Designing a minibinder for elongation factor 1-beta

The target is elongation factor 1-beta from a Thermoproteota archaeon.

Target sequence: MGKVIVVAKVLPSDLSINLENLYQEVKSNLPENIELKGYKIEPVAFGLNSLKLFFAIPDNLEGGTSKIEEFLMKIKGIEQVEIEFISLL

Starting binder: GPFDSVVDFIRMVFDYAEKEGYEIKEIEARKVAPGYTLIVDIELSEDGRFYTVRIRVRRRGEEEFRTLEREYRRSELSADAVIRAIEEALNQ

Modelled complex:
Amino acid sequence: MGKVIVVAKVLPSDLSINLENLYQEVKSNLPENIELKGYKIEPVAFGLNSLKLFFAIPDNLEGGTSKIEEFLMKIKGIEQVEIEFISLL
Amino acid sequence: GPFDSVVDFIRMVFDYAEKEGYEIKEIEARKVAPGYTLIVDIELSEDGRFYTVRIRVRRRGEEEFRTLEREYRRSELSADAVIRAIEEALNQ
């Protein structure tokens, strides 16, 4: 069974949102069959940071990367989700 | 720099594949930075023997992408090889 490695870039809805807390919300609410392999907080512009999340999912997961996007958009405090990088293994 | 996130991704994918016993079939990465656009595409051939690495760079003020394309035997491709190819493309 193959894997898809996905990097999702998350922008918070408000600059006051703590991205470490947002990561913990994501980690605590992971759907079945979606693994969270890591994260990184990176500057985007002066005063604005993004949360980058590294997922691994089965290559036969129904919906593929859309399942990650749908999940993330349900989390309070997330304004924007972009699938930045994909690797098929 | 903005290039760093692509390098981080490349290293992570190669590390994960090695540790977990996967064969990399495809990598797609696109980065838009203030001074350039970088597109990295890596694909394993249908027969599984060769990787094609295509790196496209367009700098601010340029109309067209410059393309660096390399073919590697499967055993020859590494994260470091890909990163060196990216550096070469950015230095052209």

None of these binders has been made or tested; every structure and binding effect is a prediction.

Round 1. Problem: Is the K25E, A29I variant predicted to engage the target better than the starting binder? Solution: No, it is predicted to bind far worse, and cannot be placed reliably. In the binder's first strand, K25 lies against target L88 and L89 and hydrogen-bonds to their backbone, while A29 rests on target F85. Glutamate cannot donate a side-chain hydrogen bond as lysine can, and isoleucine may crowd F85, so either edit could be responsible. Both are dropped.

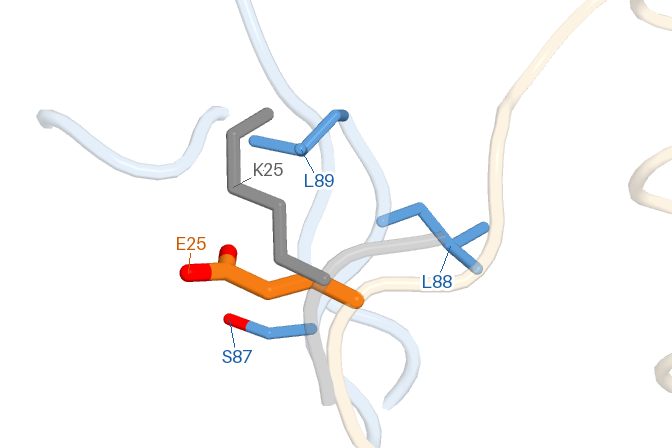
K25E near target S87, L88 and L89, with the old side chain gray, the new one orange and target residues blue. Only one of the repeated predictions is pictured each time, with dashes for its possible hydrogen bonds; only those that persist from model to model count as bonds in the text.

Round 2. Problem: Explain whether Y22M, E26K, I27L gains or loses predicted affinity against the starting binder. Solution: It gains, becoming the best design so far. Loop residue M22 covers target G2, K3 and L89 as tyrosine did, and strand residue K26 keeps the backbone hydrogen bonds to target S87 and L88. L27 settles against S87, which isoleucine only grazed, and binder Y16 reaches target A56. Closer packing may explain the gain, but no single edit can take the credit.

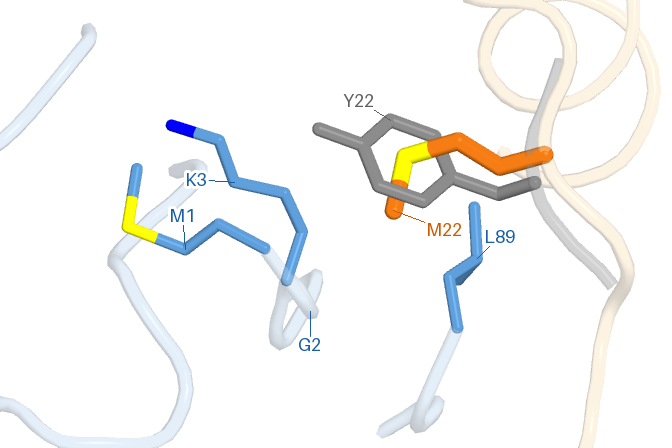
Y22M beside target M1, G2, K3 and L89.

Round 3. Problem: Consider M12F with E28H. Does the pair raise, lower or preserve predicted binding? Solution: It raises it, and both edits are carried forward. In the binder's first helix, M12 touches only target F54, whereas F12 also reaches I5 and K37. The broad ring plausibly covers this greasy patch better. Strand residue H28 keeps the backbone hydrogen bond with target I86, and binder D8 draws closer to target K40. The edits' separate contributions are unknown.

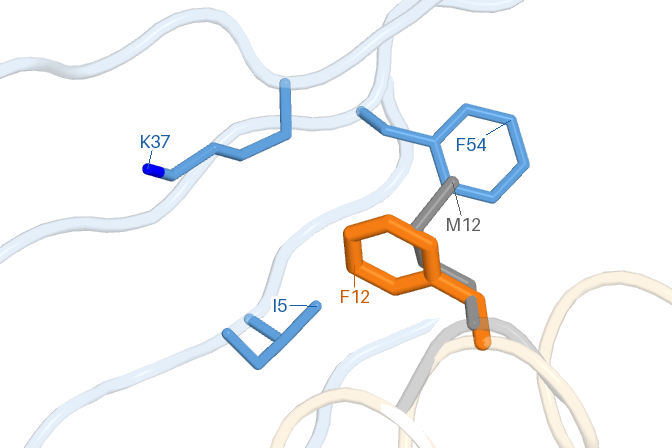
M12F among target I5, K37 and F54.

Round 4. Problem: Would R30K, K31Y be expected to bind better than the best design so far? Solution: No; neither is predicted to bind better. In the binder's first strand, arginine and lysine at 30 both just brush target E84 and F85, and neither residue at 31 holds a lasting contact. There seems little to gain or lose here, and the edits are left out.

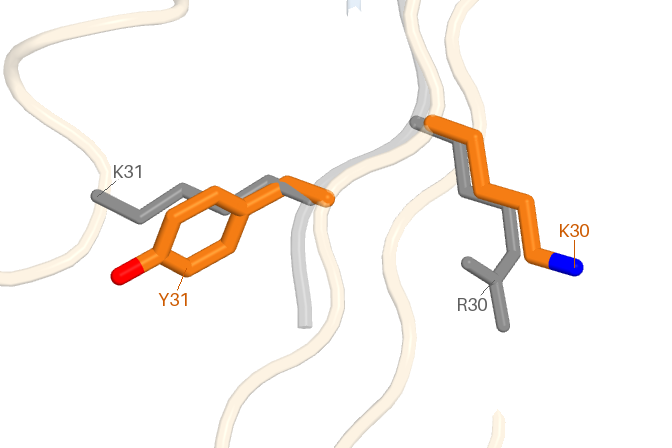
R30K and K31Y, with no target residue near enough to draw.

Round 5. Problem: Explain whether Y16F, M22V, K26I gains or loses predicted affinity. Solution: It loses a great deal and is discarded. Helix residue F16 keeps tyrosine's contacts with target I5 and L89 and adds K37, but lacks the hydroxyl. The shorter V22 retains target L89 while letting go of G2 and K3. I26 preserves the backbone bonds and also leans on target L88. These modest shifts do not account for so large a loss.

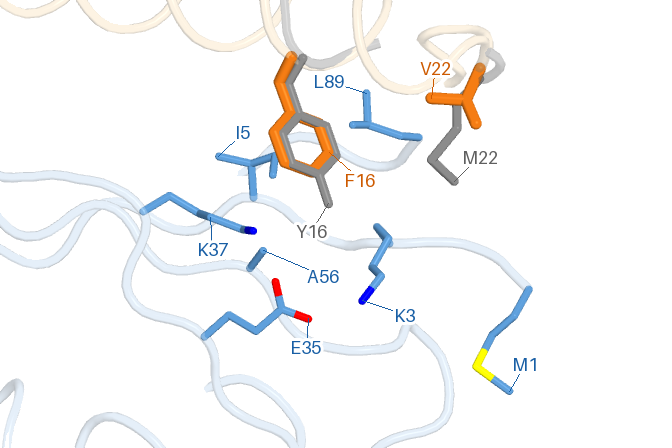
Y16F and M22V near target K3, I5, K37 and L89.

Round 6. Problem: Consider F9I with E23R. Is binding predicted to rise, fall or hold? Solution: It falls, so neither edit stays. From the binder's helix, F9 spans target V7, F85, I86 and S87. I9 gains F54 but gives up I86 and S87, and target F85 trades binder S5 and V6 for V13 and L27. Loop position 23 remains peripheral. The smaller, branched side chain probably fills the ring's space poorly and shifts the helix.

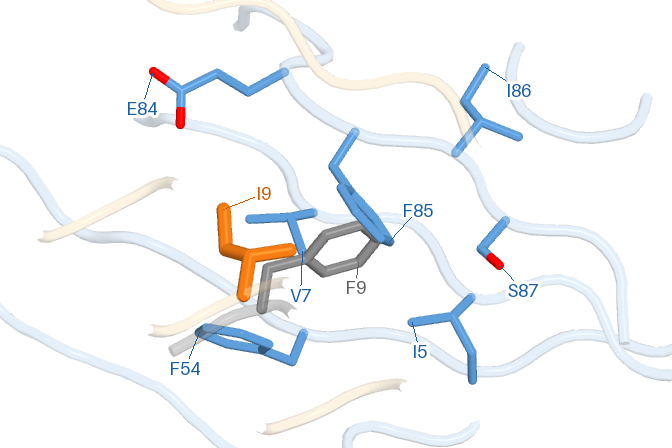
F9I with target V7, F54, F85, I86 and S87.

Round 7. Problem: Would A29I, R30M be preferred over the best design so far? Solution: No, the existing design is predicted to bind better and stays. Strand residue I29 still meets target F85, but binder V6 loses its contact with that ring, perhaps displaced by the extra bulk. M30, like arginine, only skims target E84 and F85. A29I allows a defined complex here, hinting that K25E contributed to the collapse in round 1.

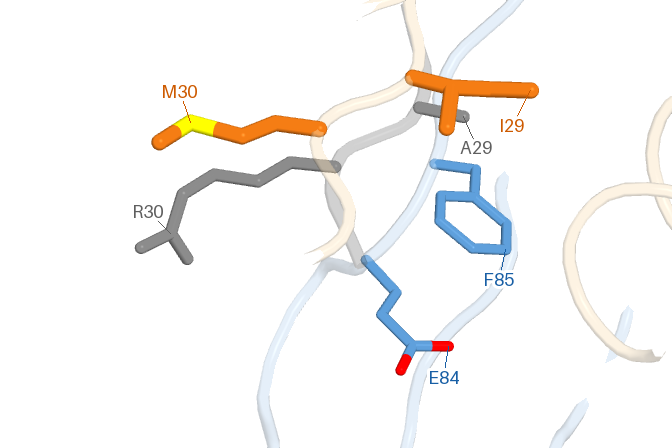
A29I and R30M beside target E84 and F85.

Round 8. Problem: Explain whether M22V, I24V gains or loses predicted affinity. Solution: Neither; it is about conserved, and the edits are not adopted. In the binder's loop, V22 again releases target G2 and K3, while V24 rests on L89, which isoleucine only brushed. One change may offset the other, or the lost contacts may matter little. M22V alone looks an unlikely explanation for round 5.

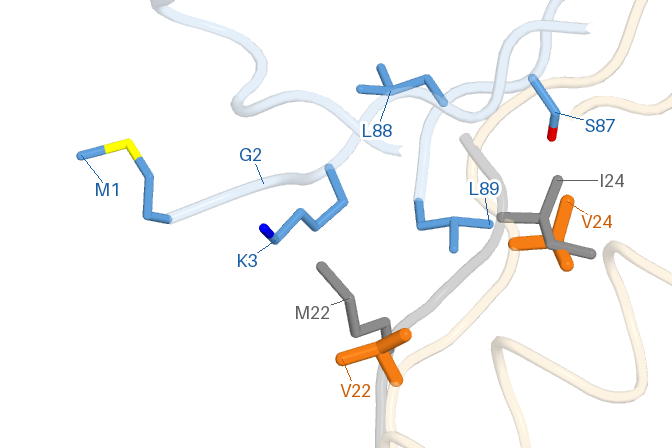
M22V and I24V near target G2, K3, L88 and L89.

Round 9. Problem: Consider D8E, F9Y, E23L. Do they raise, lower or preserve predicted binding? Solution: They preserve it, and the best design so far stands. Helix residue E8 keeps the salt bridge to target K40 and no longer sits near the like-charged E42. Y9 retains ring contacts with target V7, F85 and I86, adding hydrogen bonds to S87 and the backbone of I5 and I86. However, binder K26 loses its bond to S87, and L23 remains marginal. The new bonds may merely repay that loss and the cost of taking a hydroxyl out of water.

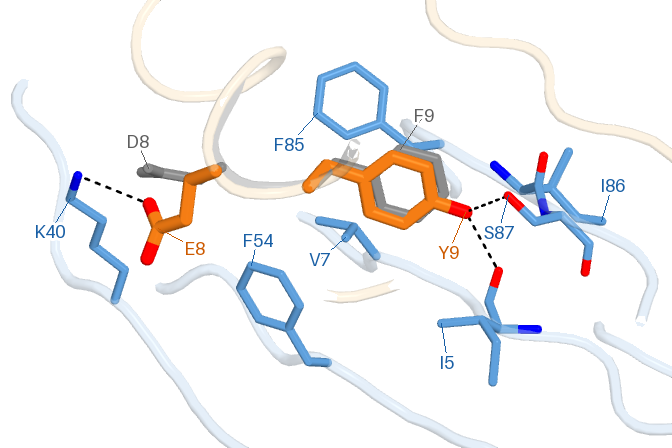
F9Y and D8E with target I5, V7, K40, F85, I86 and S87.

Round 10. Problem: Is F12N, V13L expected to engage the target better than the best design so far? Solution: No, it is predicted to bind worse and is dropped. In the helix, N12 keeps target F54 but abandons I5 and K37. L13 adds target L89 to valine's I5 and S87, while binder F9 slips from S87 and D8 loosens against target K40. A small polar amide probably covers the patch poorly, although L13 may share the blame.

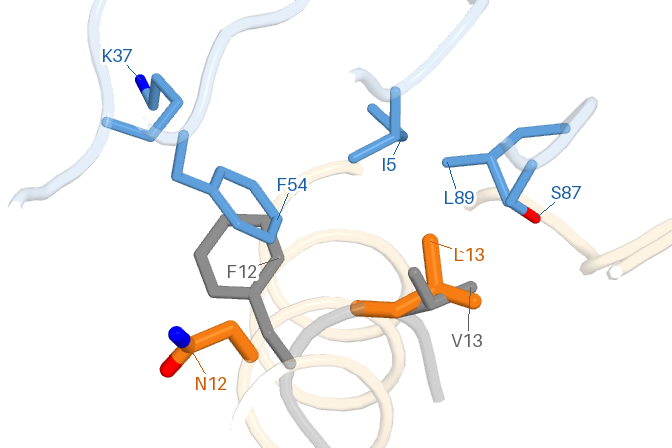
V13L and F12N near target I5, K37, F54, S87 and L89.

Round 11. Problem: Explain whether Y16S, R30Y gains or loses predicted affinity. Solution: It loses, and neither edit is kept. Serine at helix position 16 scarcely reaches target I5 and L89, which tyrosine covers, and strand residue Y30 only grazes target F85. Binder E20 forms new salt bridges with target K3 and K37, but these apparently cannot replace the ring's nonpolar contact.

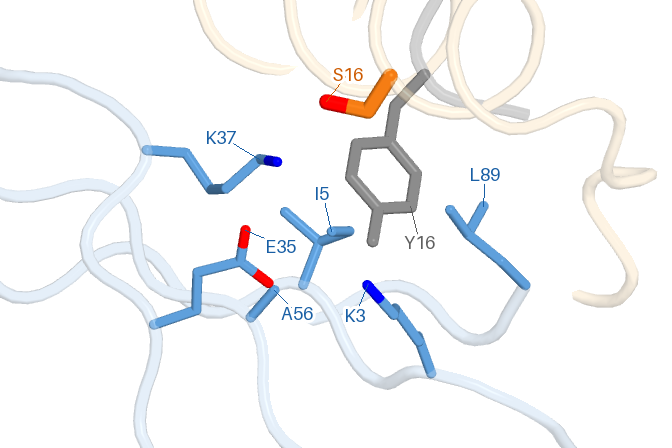
Y16S with target K3, I5, K37 and L89.

Round 12. Problem: Consider Y16F with L27Q. Does predicted binding rise, fall or hold? Solution: It falls, and both are set aside. F16 again touches target I5, K37 and L89, and strand residue Q27 still meets target S87, so contacts offer no clear explanation. The hydroxyl may suit the charged surroundings of position 16, or glutamine may fit less well than leucine. Both variants carrying Y16F fare worse in prediction, but neither isolates it.

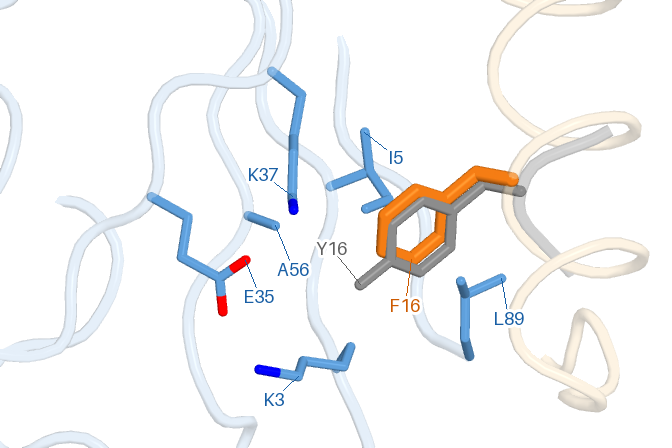
Y16F near target I5, E35, K37 and L89.

Round 13. Problem: Would F9L, V13I be preferred over the best design so far? Solution: No, it is predicted to bind far worse and is rejected. L9 keeps only target V7, and I13 moves from target I5 and S87 to I86. Binder S5 and V6 leave target F85, and D8 loosens against target K40. The helix appears to shift as a whole. With round 6, this suggests that a ring at 9 helps seat it, though V13I may contribute.

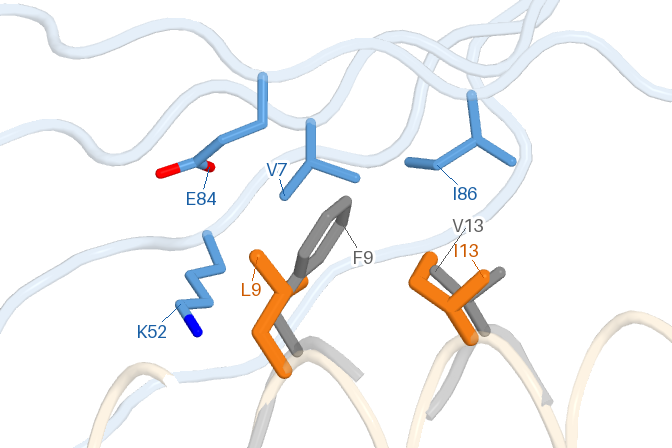
F9L and V13I, with the old binder overlaid on the new pose, near target V7, K52, E84 and I86.

Round 14. Problem: Explain whether I10V, P34D gains or loses predicted affinity. Solution: It gains, becoming the best design so far. Neither helix position 10 nor loop position 34 has a lasting target contact before or after. However, binder K31 now forms a salt bridge with target E84, despite the nearby positive K52. The edits may act indirectly, letting the strand's end settle differently; which one matters is unresolved.

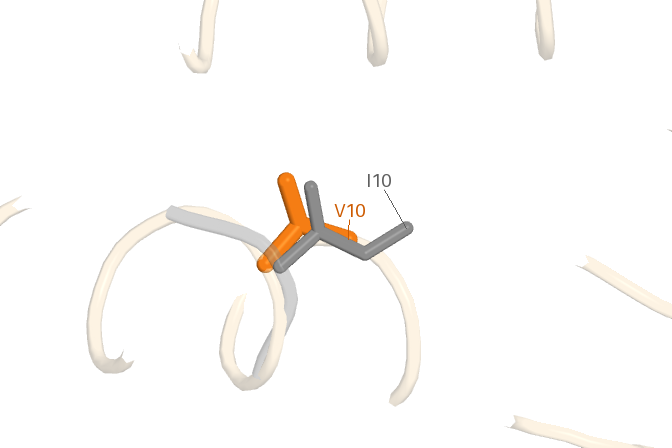
I10V, with no target residue close enough to show.

Round 15. Problem: Consider F12M with M22L. Do they raise, lower or preserve predicted binding? Solution: They lower it and are dropped. Helix residue M12 keeps target I5 and F54 but loses K37, and loop residue L22 keeps K3 and L89 but loses G2. Binder Y16 gains a hydrogen bond to target E35, while binder K31 loses its bridge to E84. The result fits a preference for the ring at 12 without isolating it.

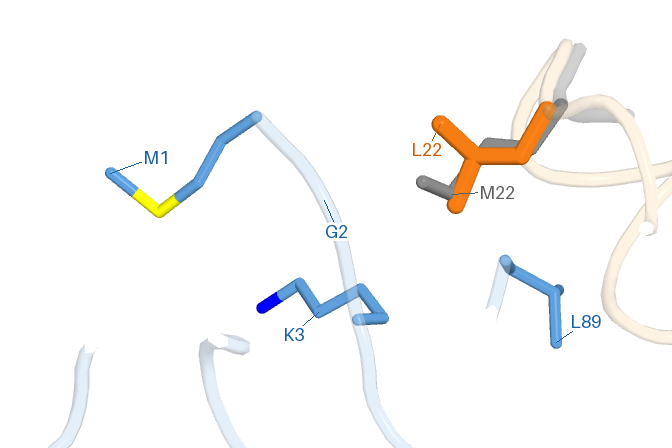
M22L beside target G2, K3 and L89.

Round 16. Problem: Is R30K, K31Y, E46D expected to outdo the best design so far? Solution: No, the existing design is predicted to bind better and remains. Y31 gives up the salt bridge to target E84 and only brushes F85. K30 stays marginal, and loop position 46 lies away from the target. The two strand edits were neutral in round 4, plausibly because K31 then had no bridge to lose.

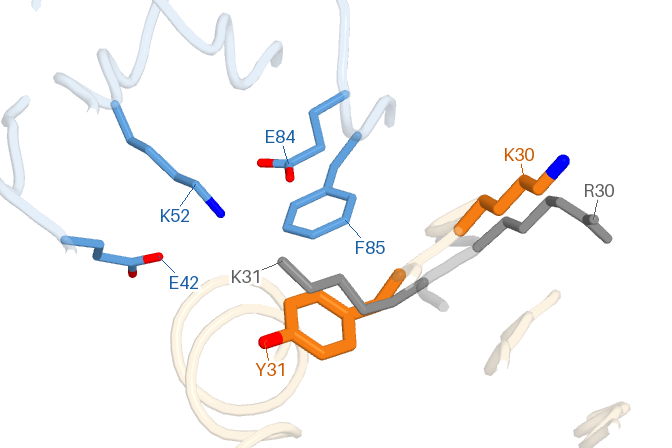
K31Y and R30K near target E42, K52, E84 and F85.

Round 17. Problem: Explain whether R30K, K31Y, A81V gains or loses predicted affinity. Solution: It loses and is not adopted. Position 81, in the binder's second helix, makes no lasting target contact as alanine or valine, and K30 stays peripheral. Y31 again forfeits the bridge to target E84, which a new hydrogen bond from binder S5 to target E42 apparently cannot offset.

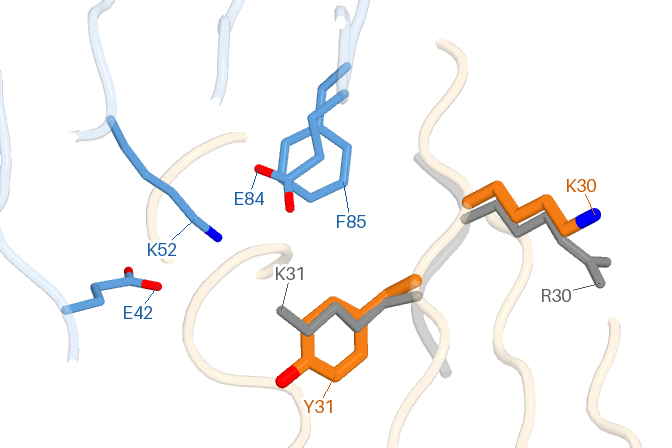
K31Y and R30K with target E42, K52, E84 and F85.

Round 18. Problem: Consider K19R with K31Y. Is binding predicted to rise, fall or hold? Solution: It falls, and both edits are dropped. Helix position 19 stays clear of the target with either residue, while uncharged Y31 cannot form lysine's bridge to target E84. K31Y is the edit shared with rounds 16 and 17, making that lost charge pair the likeliest cause.

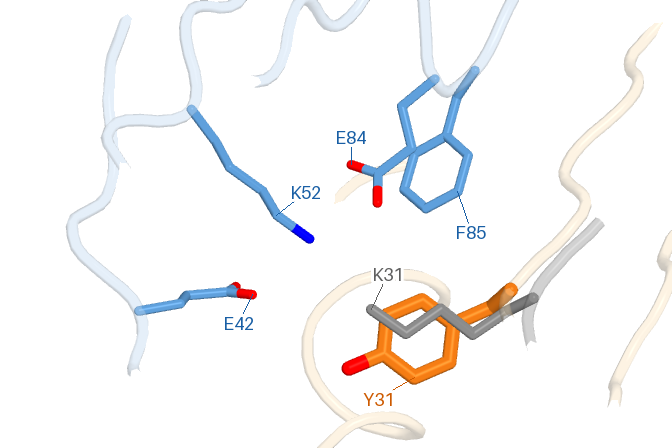
K31Y beside target K52, E84 and F85.

The best design overall comes from round 14 and carries I10V, M12F, Y22M, E26K, I27L, E28H and P34D. It is predicted to bind far better than the starting binder, with a confidently modelled interface.

Final binder: GPFDSVVDFVRFVFDYAEKEGMEIKKLHARKVADGYTLIVDIELSEDGRFYTVRIRVRRRGEEEFRTLEREYRRSELSADAVIRAIEEALNQ

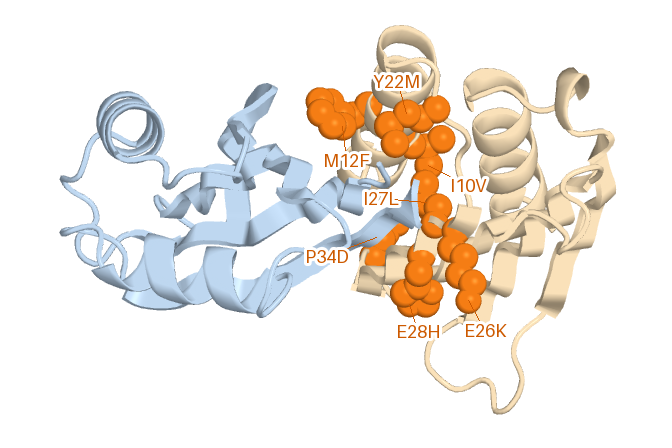
The final complex, with the target pale blue, the binder pale orange and side chains that differ from the start as orange spheres.

What does this target want? The predictions favor a binder strand that pairs with target I86 to L88 through the backbone of positions 25, 26 and 28, with lysine at 25, leucine at 27 and a small alanine at 29 against target F85. Alongside it, they favor a helix bearing aromatic rings: phenylalanine or tyrosine at 9 over target V7 and F85, phenylalanine at 12 over I5, K37 and F54, and tyrosine at 16 over I5 and L89. Valine fits at 13, and nonpolar residues at 22 and 24 cover target L89.

At the edges, the predictions favor an acid at binder position 8 for target K40 and lysine at 31 for target E84, a pairing that appears with V10 and D34. They disfavor variants that shrink the rings, reverse the charge at 25, enlarge 29 or remove an established bridge at 31. Because every round combines edits, these preferences are inferences, firmest where several variants agree.